# Minibinder design against Terriglobus RraB

The target is the ribonuclease E inhibitor RraB from Terriglobus.

Target sequence: MPTPTNIQSEIIRHRESNNERLKQMVDDQVNMETTRPVFLRFSAHNYDDAVGLSRMLFAKGMRLIQPEPQQDGHHWTVEVATKHNLRELTQEDFTCDLVTLASGVHATYDCWDFLSNDVAEETQEHNKVPEAQ

Starting binder sequence: PSFSERVVEDLERIARKYRHLSPEILFSILSSYLERVIRENGLSPKTRRNLGRERYYIFDSARLINEEEERRRNQ

Modelled complex:
């Protein structure tokens, strides 16, 4: 298990990020009550931990974005999809659960994202997804 | 259309064809198609991630359409 300081600092990091994103979503009039697909991204130090994390997330009913963990430099990335409204996604309890779950397998809960229909360009280069040209 | 656009169109076509099946089978079919595309084309990490997200969106949309169709049929 990581130390309490590491978990606490990760929770604070997410809290600050979530607060900033909530302000942006309110300004952009994003519907925070609608249940929608959301994407959660994690990083692990090695392939075996990433596989273990993938299996834990799958067991919780989440679906893998890629069938295998993806190497990104010295880390291995795991991304999953699930459904939540944005209010649930940004709550402290939800954040704490994911940070703690990741810490249990020596991984990090990096960030979350969602796919906007016409709004919220939270993934700047990501908006390329709608470019069917 | 671009390569990614063609893959998305194929995923949408597959989802329309099989949305009457259980969600587990539908997702498996879409995932198998995308895995083949990735393997055969050597896609960049960013492209693989984006298509994976599109697959999930397409899967979820098809599932919701099927649920609505069944609800109307059962009323």
């Amino acid at each position: 298990m990581p130390t309490p300081t590491n978990i606490q600092s990760e929770i604070i990091r997410h809290r600050e990020s979530n607060n900033e994103r909530l302000k942006q979503m309110v300004d952009d009039q994003v519907n925070m009550e609608t249940t929608r697909p959301v994407f959660l991204r994690f990083s692990a130090h090695n392939y075996d931990d990433a596989v273990g994390l993938s299996r834990m997330l799958f067991a919780k009913g989440m679906r893998l974005i890629q069938p295998e963990p993806q190497q990104d430099g010295h880390h291995w990335t795991v991304e999953v999809a699930t459904k939540h409204n944005l209010r649930e996604l940004t709550q402290e309890d939800f954040t704490c659960d994911l940070v703690t779950l990741a810490s249990g397998v020596h991984a990090t809960y990096d960030c979350w994202d969602f796919l906007s229909n016409d709004v919220a360009e939270e993934t700047q280069e990501h908006n390329k997804v709608p470019e069917a040209q | 259309p671009s390569f990614s656009e063609r893959v998305v169109e194929d995923l949408e076509r597959i989802a329309r064809k099989y949305r009457h099946l259980s969600p587990e089978i539908l997702f498996s079919i879409l995932s198998s198609y995308l895995e083949r595309v990735i393997r055969e084309n050597g896609l960049s990490p960013k492209t693989r991630r984006n298509l994976g997200r599109e697959r999930y969106y397409i899967f979820d949309s098809a599932r919701l359409i099927n649920e609505e169709e069944e609800r109307r049929r059962n009323q």

All structures and binding changes here are computed, not measured, with each change reflecting how a structure prediction model rates that variant's interface.

## Trial 1: p.Glu54Ser and p.Phe59Leu

With p.Glu54Ser and p.Phe59Leu, both in helix 3, the binder is predicted to bind much more weakly than the parent (the best design so far, here the starting one). Binder Glu54 has no stable target contact, while Phe59 rests against target Arg63. The variant cannot be placed reliably on the target. Losing an aromatic face beside arginine may matter, but this pair cannot separate the two mutations, and neither is kept.

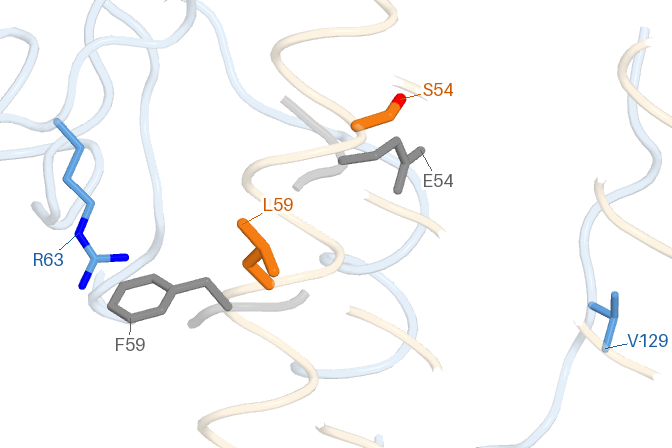
Close-up of p.Phe59Leu and p.Glu54Ser with target Arg63 and Val129, showing old side chains in gray, new ones in orange and target residues in blue. Throughout, dashed lines are the polar contacts of just the one model drawn; the text follows the consensus of the predictions, so the two can differ.

## Trial 2: p.Glu35Thr

The helix 2 mutation p.Glu35Thr leaves predicted binding about the same. Binder Glu35 lies against target Pro67, which the shorter threonine only grazes. The binder shifts, and its Tyr56 loses contact with target Phe39. Close packing at position 35 appears dispensable, and the parent stays.

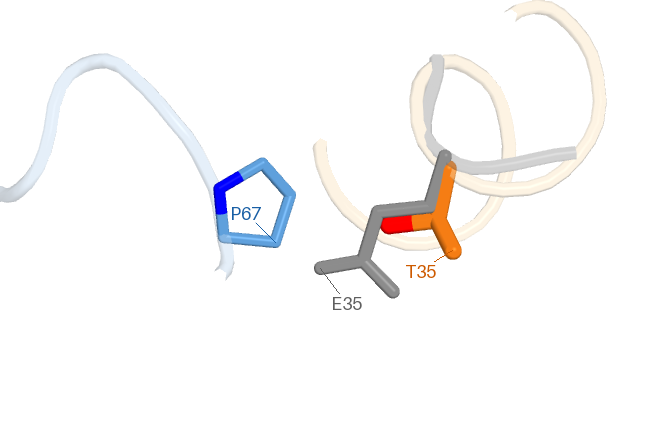
Close-up of p.Glu35Thr with target Pro67, the old binder overlaid on the new pose.

## Trial 3: p.Arg53Asp

The variant carrying p.Arg53Asp in helix 3 is predicted to bind far more weakly and is dropped. Binder Arg53 packs against target Phe39 and Ile65 and forms salt bridges with target Glu79 and Asp113, despite the like charge of target Arg41 nearby. With aspartate, no dependable pose emerges. It probably fails to cover the hydrophobic residues, and would bring a negative charge toward an acidic patch.

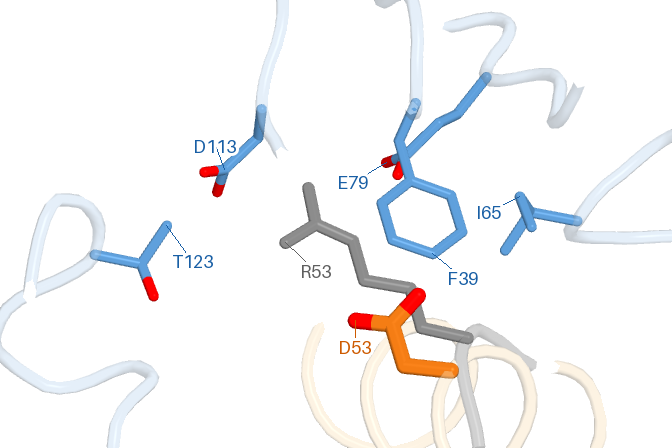
Close-up of p.Arg53Asp with target Phe39, Ile65, Glu79 and Asp113, the variant overlaid on the parent's pose.

## Trial 4: p.Glu5Ser and p.Arg48Val

Combining p.Glu5Ser in helix 1 with p.Arg48Val in helix 3 makes little difference to predicted binding. Binder position 5 has no lasting target contact with either residue. Binder Arg48 makes a hydrogen bond to target Gln70 and, through its backbone, to target Gln66. Valine packs against both glutamines in a shifted pose, so packing may substitute for those bonds. The parent is unchanged.

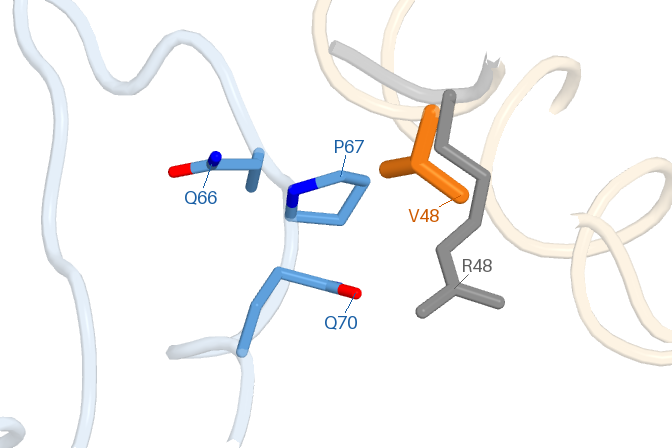
Close-up of p.Arg48Val with target Gln66, Pro67 and Gln70.

## Trial 5: p.Arg16Tyr

With p.Arg16Tyr in helix 1, the binder is predicted to bind more tightly, and this variant becomes the parent. Neither arginine nor tyrosine holds a steady contact with the target, so the contacts do not explain the gain. An effect on the binder's own fold or charge is possible.

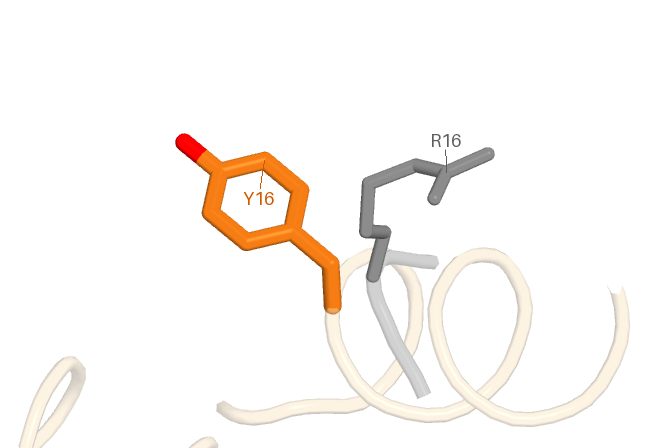
Close-up of p.Arg16Tyr, with no target residue near enough to draw.

## Trial 6: p.Val8Ile and p.Phe27Trp

Adding p.Val8Ile in helix 1 and p.Phe27Trp in helix 2 gives a design predicted to bind more tightly, and both are carried forward. Binder position 8 makes no steady target contact before or after. At position 27, tryptophan takes over phenylalanine's packing against target Arg63. Its broader, electron-rich ring may suit arginine better, but isoleucine could also help within the binder, so neither can take the credit alone.

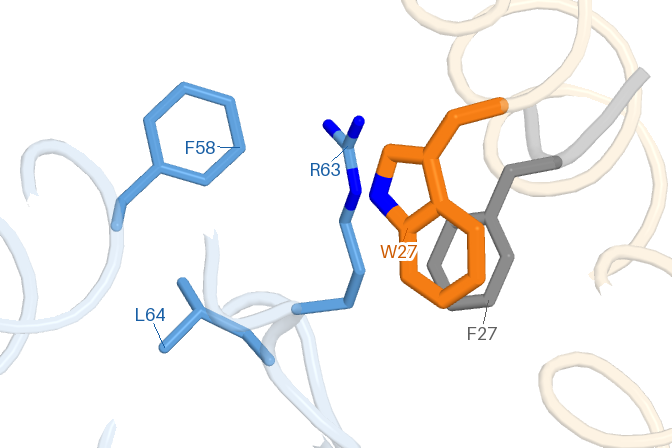
Close-up of p.Phe27Trp with target Phe58, Arg63 and Leu64.

## Trial 7: p.Arg48Gln

Helix 3 takes p.Arg48Gln, and the variant is predicted to bind more tightly, making it the new parent. In the preceding design, binder Arg48 only brushes target Gln66 and Gln70. Glutamine settles against Gln66 as the pose shifts. A neutral, polar side chain of medium length may fit this loop better than long arginine or the short, branched valine of trial 4.

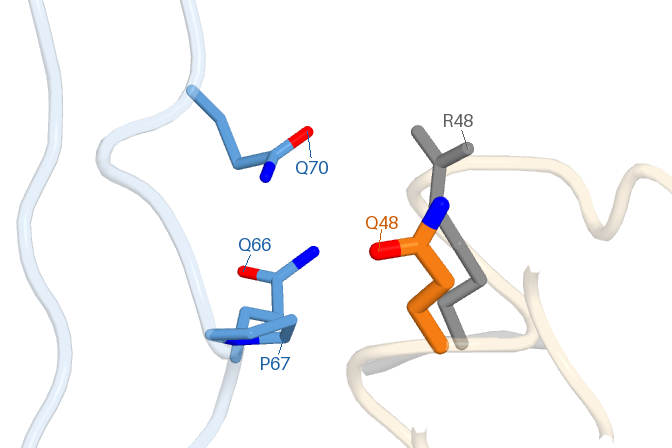
Close-up of p.Arg48Gln with target Gln66, Pro67 and Gln70.

## Trial 8: p.Glu54Lys

Reversing a charge in helix 3 with p.Glu54Lys has essentially no effect on predicted binding. Neither side chain engages the target consistently, which probably explains the tolerance. The parent keeps Glu54.

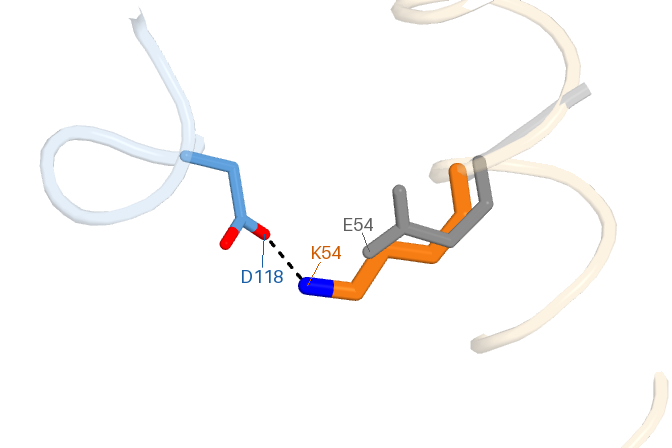
Close-up of p.Glu54Lys with target Asp118.

## Trial 9: p.Tyr56Leu

After p.Tyr56Leu in helix 3, the binder is predicted to bind much more weakly. Binder Tyr56 sits against target Pro37, Ala81, Thr82 and Lys83 on the strands, and Arg63 in a loop. The leucine variant has no trustworthy pose and is discarded. Hydrophobicity alone seems insufficient, perhaps because spanning this patch takes a long, flat ring.

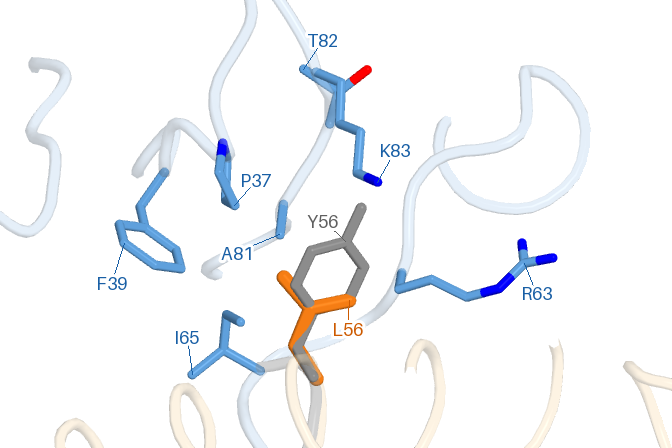
Close-up of p.Tyr56Leu with target Pro37, Arg63, Ala81, Thr82 and Lys83.

## Trial 10: p.Tyr56His and p.Phe59Glu

Together, p.Tyr56His and p.Phe59Glu in helix 3 yield a variant predicted to bind far more weakly, with no reliable placement on the target. Histidine offers a smaller, more polar ring to the target patch that tyrosine covers around Pro37 and Ala81. Glutamate replaces binder Phe59, which only skims target Arg63 in this parent, and the chance of a salt bridge brings no rescue. Either mutation could be responsible, and both are dropped.

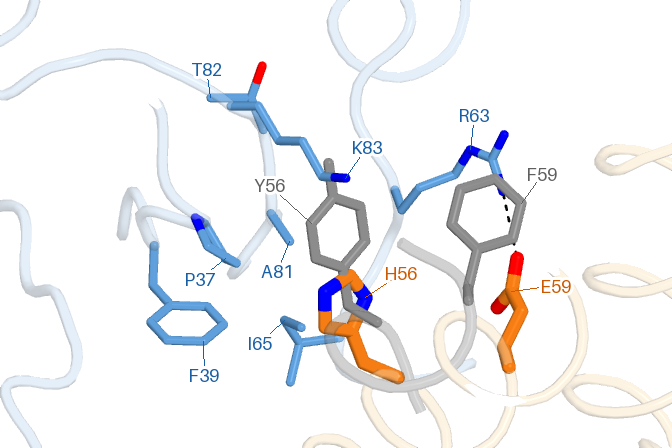
Close-up of p.Tyr56His and p.Phe59Glu with target Pro37, Phe39, Arg63, Ala81 and Lys83.

## Trial 11: p.Lys46Phe

The binder with p.Lys46Phe in helix 3 is predicted to bind about as tightly as the parent, which stays. Neither lysine nor phenylalanine finds a stable target contact, so the added hydrophobic surface seems to go unused.

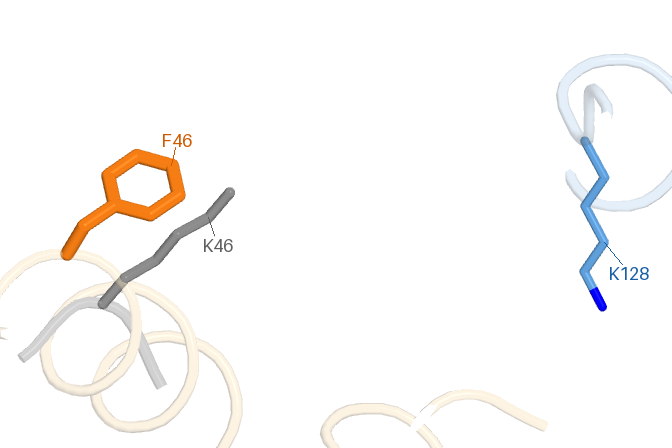
Close-up of p.Lys46Phe with target Lys128.

## Trial 12: p.Glu35Leu and p.Arg49Leu

Pairing p.Glu35Leu in helix 2 with p.Arg49Leu in helix 3 gives a binder predicted to bind more weakly, so neither is kept. Binder Leu35 still meets target Pro67, and Leu49 keeps arginine's packing on target Glu79 while adding Gln66.

Other contacts rearrange. Binder Gln48 trades packing on target Gln66 for a hydrogen bond to Gln70, and binder Tyr56 trades target Thr82 for Phe39. Binder Phe59 moves closer to target Arg63, while binder Arg53 leaves target Ile65. Removing a positive charge beside target Glu79 may contribute, but the pair does not isolate it.

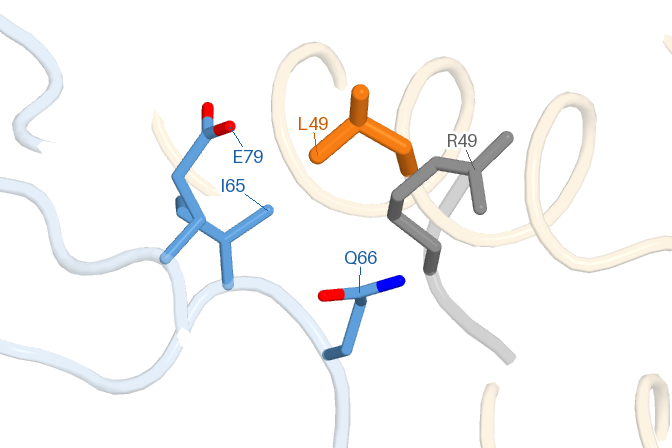
Close-up of p.Arg49Leu with target Ile65, Gln66 and Glu79.

## Trial 13: p.Asp60Tyr

Predicted binding holds about level with p.Asp60Tyr in helix 3. Binder Asp60 packs against target Lys83 and forms a salt bridge with it. Tyrosine gives up the bridge but packs on target Lys83 and Pro37 and hydrogen-bonds to the backbone of target Thr35. Binder Tyr56 meanwhile loses target Lys83. The gains and losses appear to cancel, and Asp60 remains.

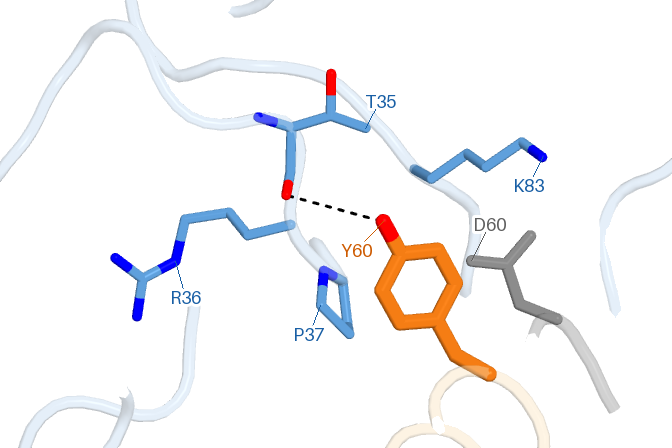
Close-up of p.Asp60Tyr with target Thr35, Pro37 and Lys83.

## Trial 14: p.Pro45Asp and p.Tyr57Phe

With p.Pro45Asp and p.Tyr57Phe in helix 3, predicted binding is much as before, and the parent stands. Binder Pro45 hydrogen-bonds to target Gln66 through its backbone; aspartate also bonds to Gln66 and packs on Gln70. Binder Phe57 retains tyrosine's contact with target Pro37 and adds Leu115, while binder Arg49 moves from target Glu79 to Gln66. The extra contacts bring no net benefit.

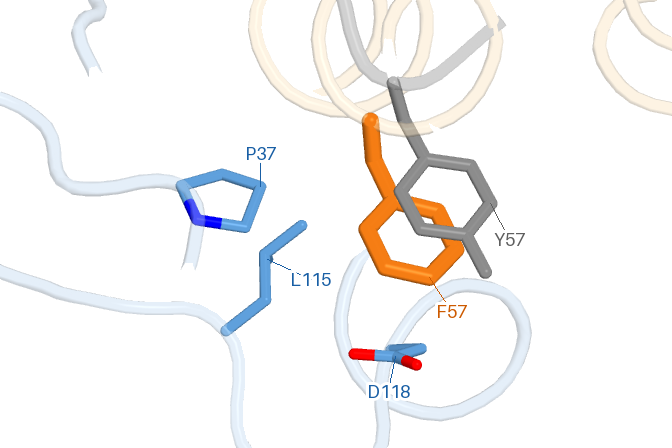
Close-up of p.Tyr57Phe with target Pro37, Leu115 and Asp118.

## Trial 15: p.Phe59Leu

On its own, p.Phe59Leu in helix 3 is predicted to make the binder bind much more weakly, and it is not kept. Leucine actually packs against target Arg63, which phenylalanine only skims. However, binder Glu35 loses target Pro67, binder Gln48 loses target Gln66, and binder Arg55 loses its hydrogen bond to the backbone of target Leu64. Phe59 may therefore help seat the binder along this loop, a role that would also fit trials 1 and 10.

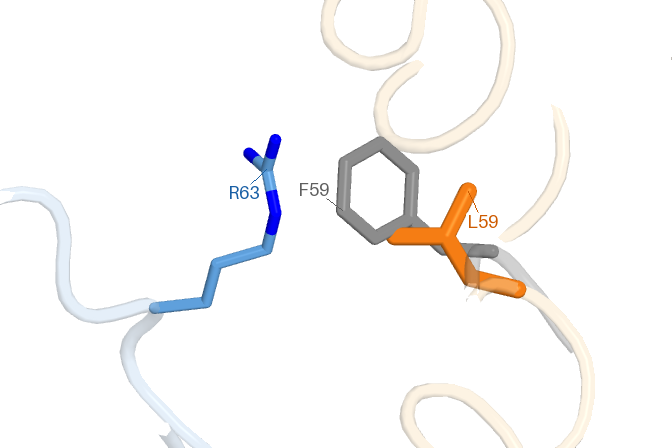
Close-up of p.Phe59Leu with target Arg63.

## Trial 16: p.Pro23Leu and p.Tyr56Arg

The combination of p.Pro23Leu in helix 2 and p.Tyr56Arg in helix 3 is predicted to bind far more weakly and is set aside. Binder Pro23 makes only glancing contact with target Arg63, whereas Tyr56 is extensively packed. The variant has no credible pose. Arginine would lack the ring and put positive charge near target Arg63 and Lys83. That fits the other Tyr56 replacements, although Leu23 may contribute.

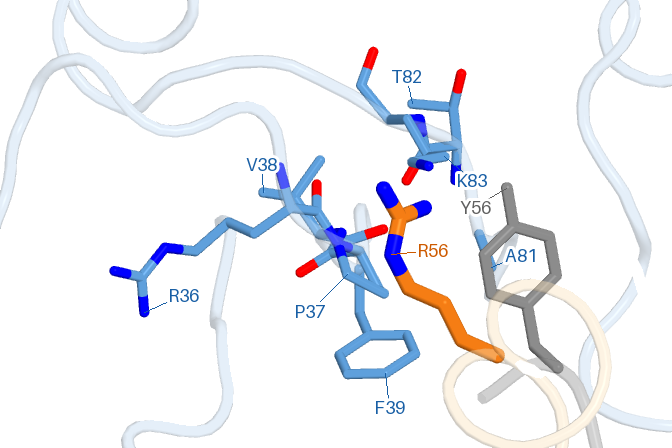
Close-up of p.Tyr56Arg with target Pro37, Phe39, Ala81, Thr82 and Lys83, the variant overlaid on the parent's pose.

## Trial 17: p.Tyr57Val

With p.Tyr57Val in helix 3, the design is predicted to bind more tightly and becomes the parent. Valine packs against target Pro37, as tyrosine does, and the pose shifts. The contacts alone do not explain the gain. A compact side chain may let the helix settle better than either tyrosine or the phenylalanine of trial 14.

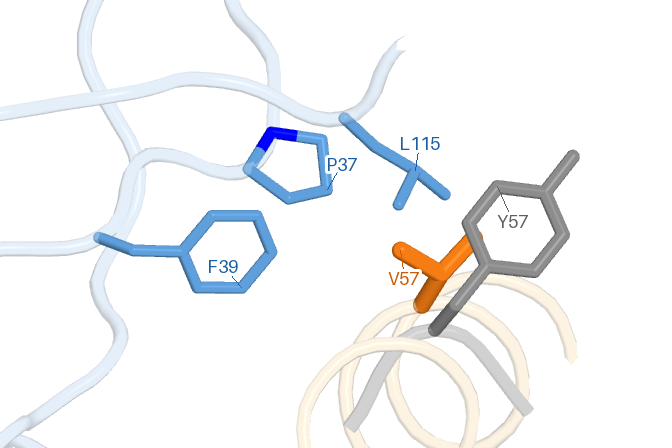
Close-up of p.Tyr57Val with target Pro37, Phe39 and Leu115.

## Trial 18: p.Glu12Ala and p.Pro23Ala

Introducing p.Glu12Ala in helix 1 and p.Pro23Ala in helix 2 leaves predicted binding roughly unchanged. Binder position 12 has no steady target contact either way, and Ala23 grazes target Arg63 just as proline does. The pose shifts and binder Glu24 gains a salt bridge to target Arg63, without a net advantage. Neither mutation is kept.

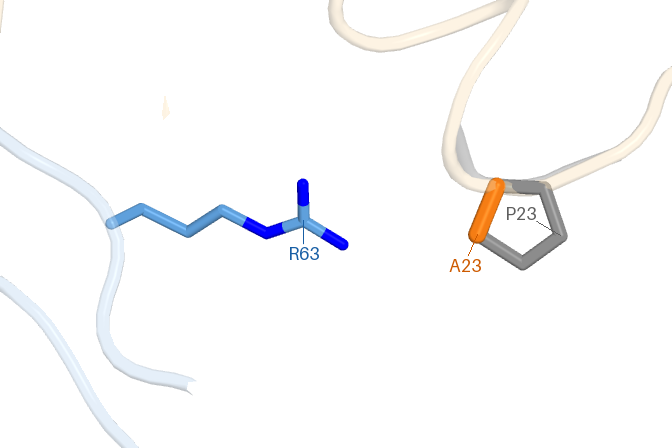
Close-up of p.Pro23Ala with target Arg63, the old binder overlaid on the new pose.

## The resulting design

The best design overall comes from trial 17 and carries p.Val8Ile, p.Arg16Tyr, p.Phe27Trp, p.Arg48Gln and p.Tyr57Val. It is predicted to bind much more tightly than the starting design, with a confidently modelled interface.

Final binder sequence: PSFSERVIEDLERIAYKYRHLSPEILWSILSSYLERVIRENGLSPKTQRNLGRERYVIFDSARLINEEEERRRNQ

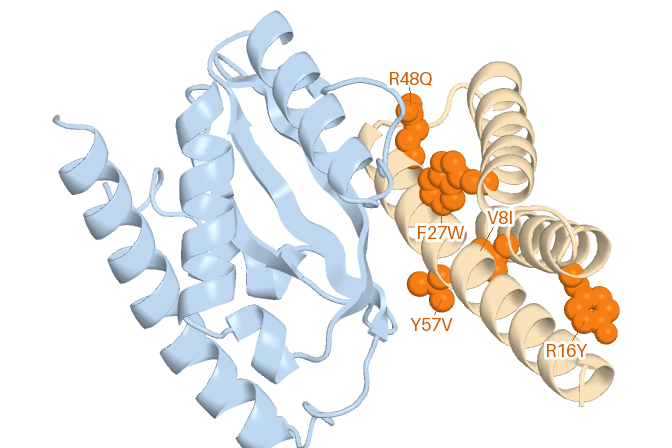
The final complex, with the target in pale blue, the binder in pale orange and side chains that differ from the start as orange spheres.

## What the predictions favor against RraB

The predictions favor an interface carried by binder helix 3. Position 53 suits arginine, which covers target Phe39 and Ile65 and pairs with Glu79 and Asp113. Position 56 suits tyrosine, spread across target Pro37, Arg63 and Ala81 to Lys83. Binder Phe59 is worth keeping despite its light contact. Binder Arg55, never varied, hydrogen-bonds to the backbone of target Leu64 and Ile65.

Around this core, the models prefer compact valine at binder position 57 against target Pro37, and glutamine at 48 near target Gln66. Binder position 60 accepts aspartate or tyrosine beside target Lys83. Binder Trp27 against target Arg63 is favored together with Ile8, and Tyr16 helps without a steady target contact.

The changes to avoid are reversing the charge at binder position 53, replacing Tyr56 or Phe59, and placing leucine at both 35 and 49. An added contact does not by itself improve predicted binding, so each mutation is best judged by its effect on the whole interface.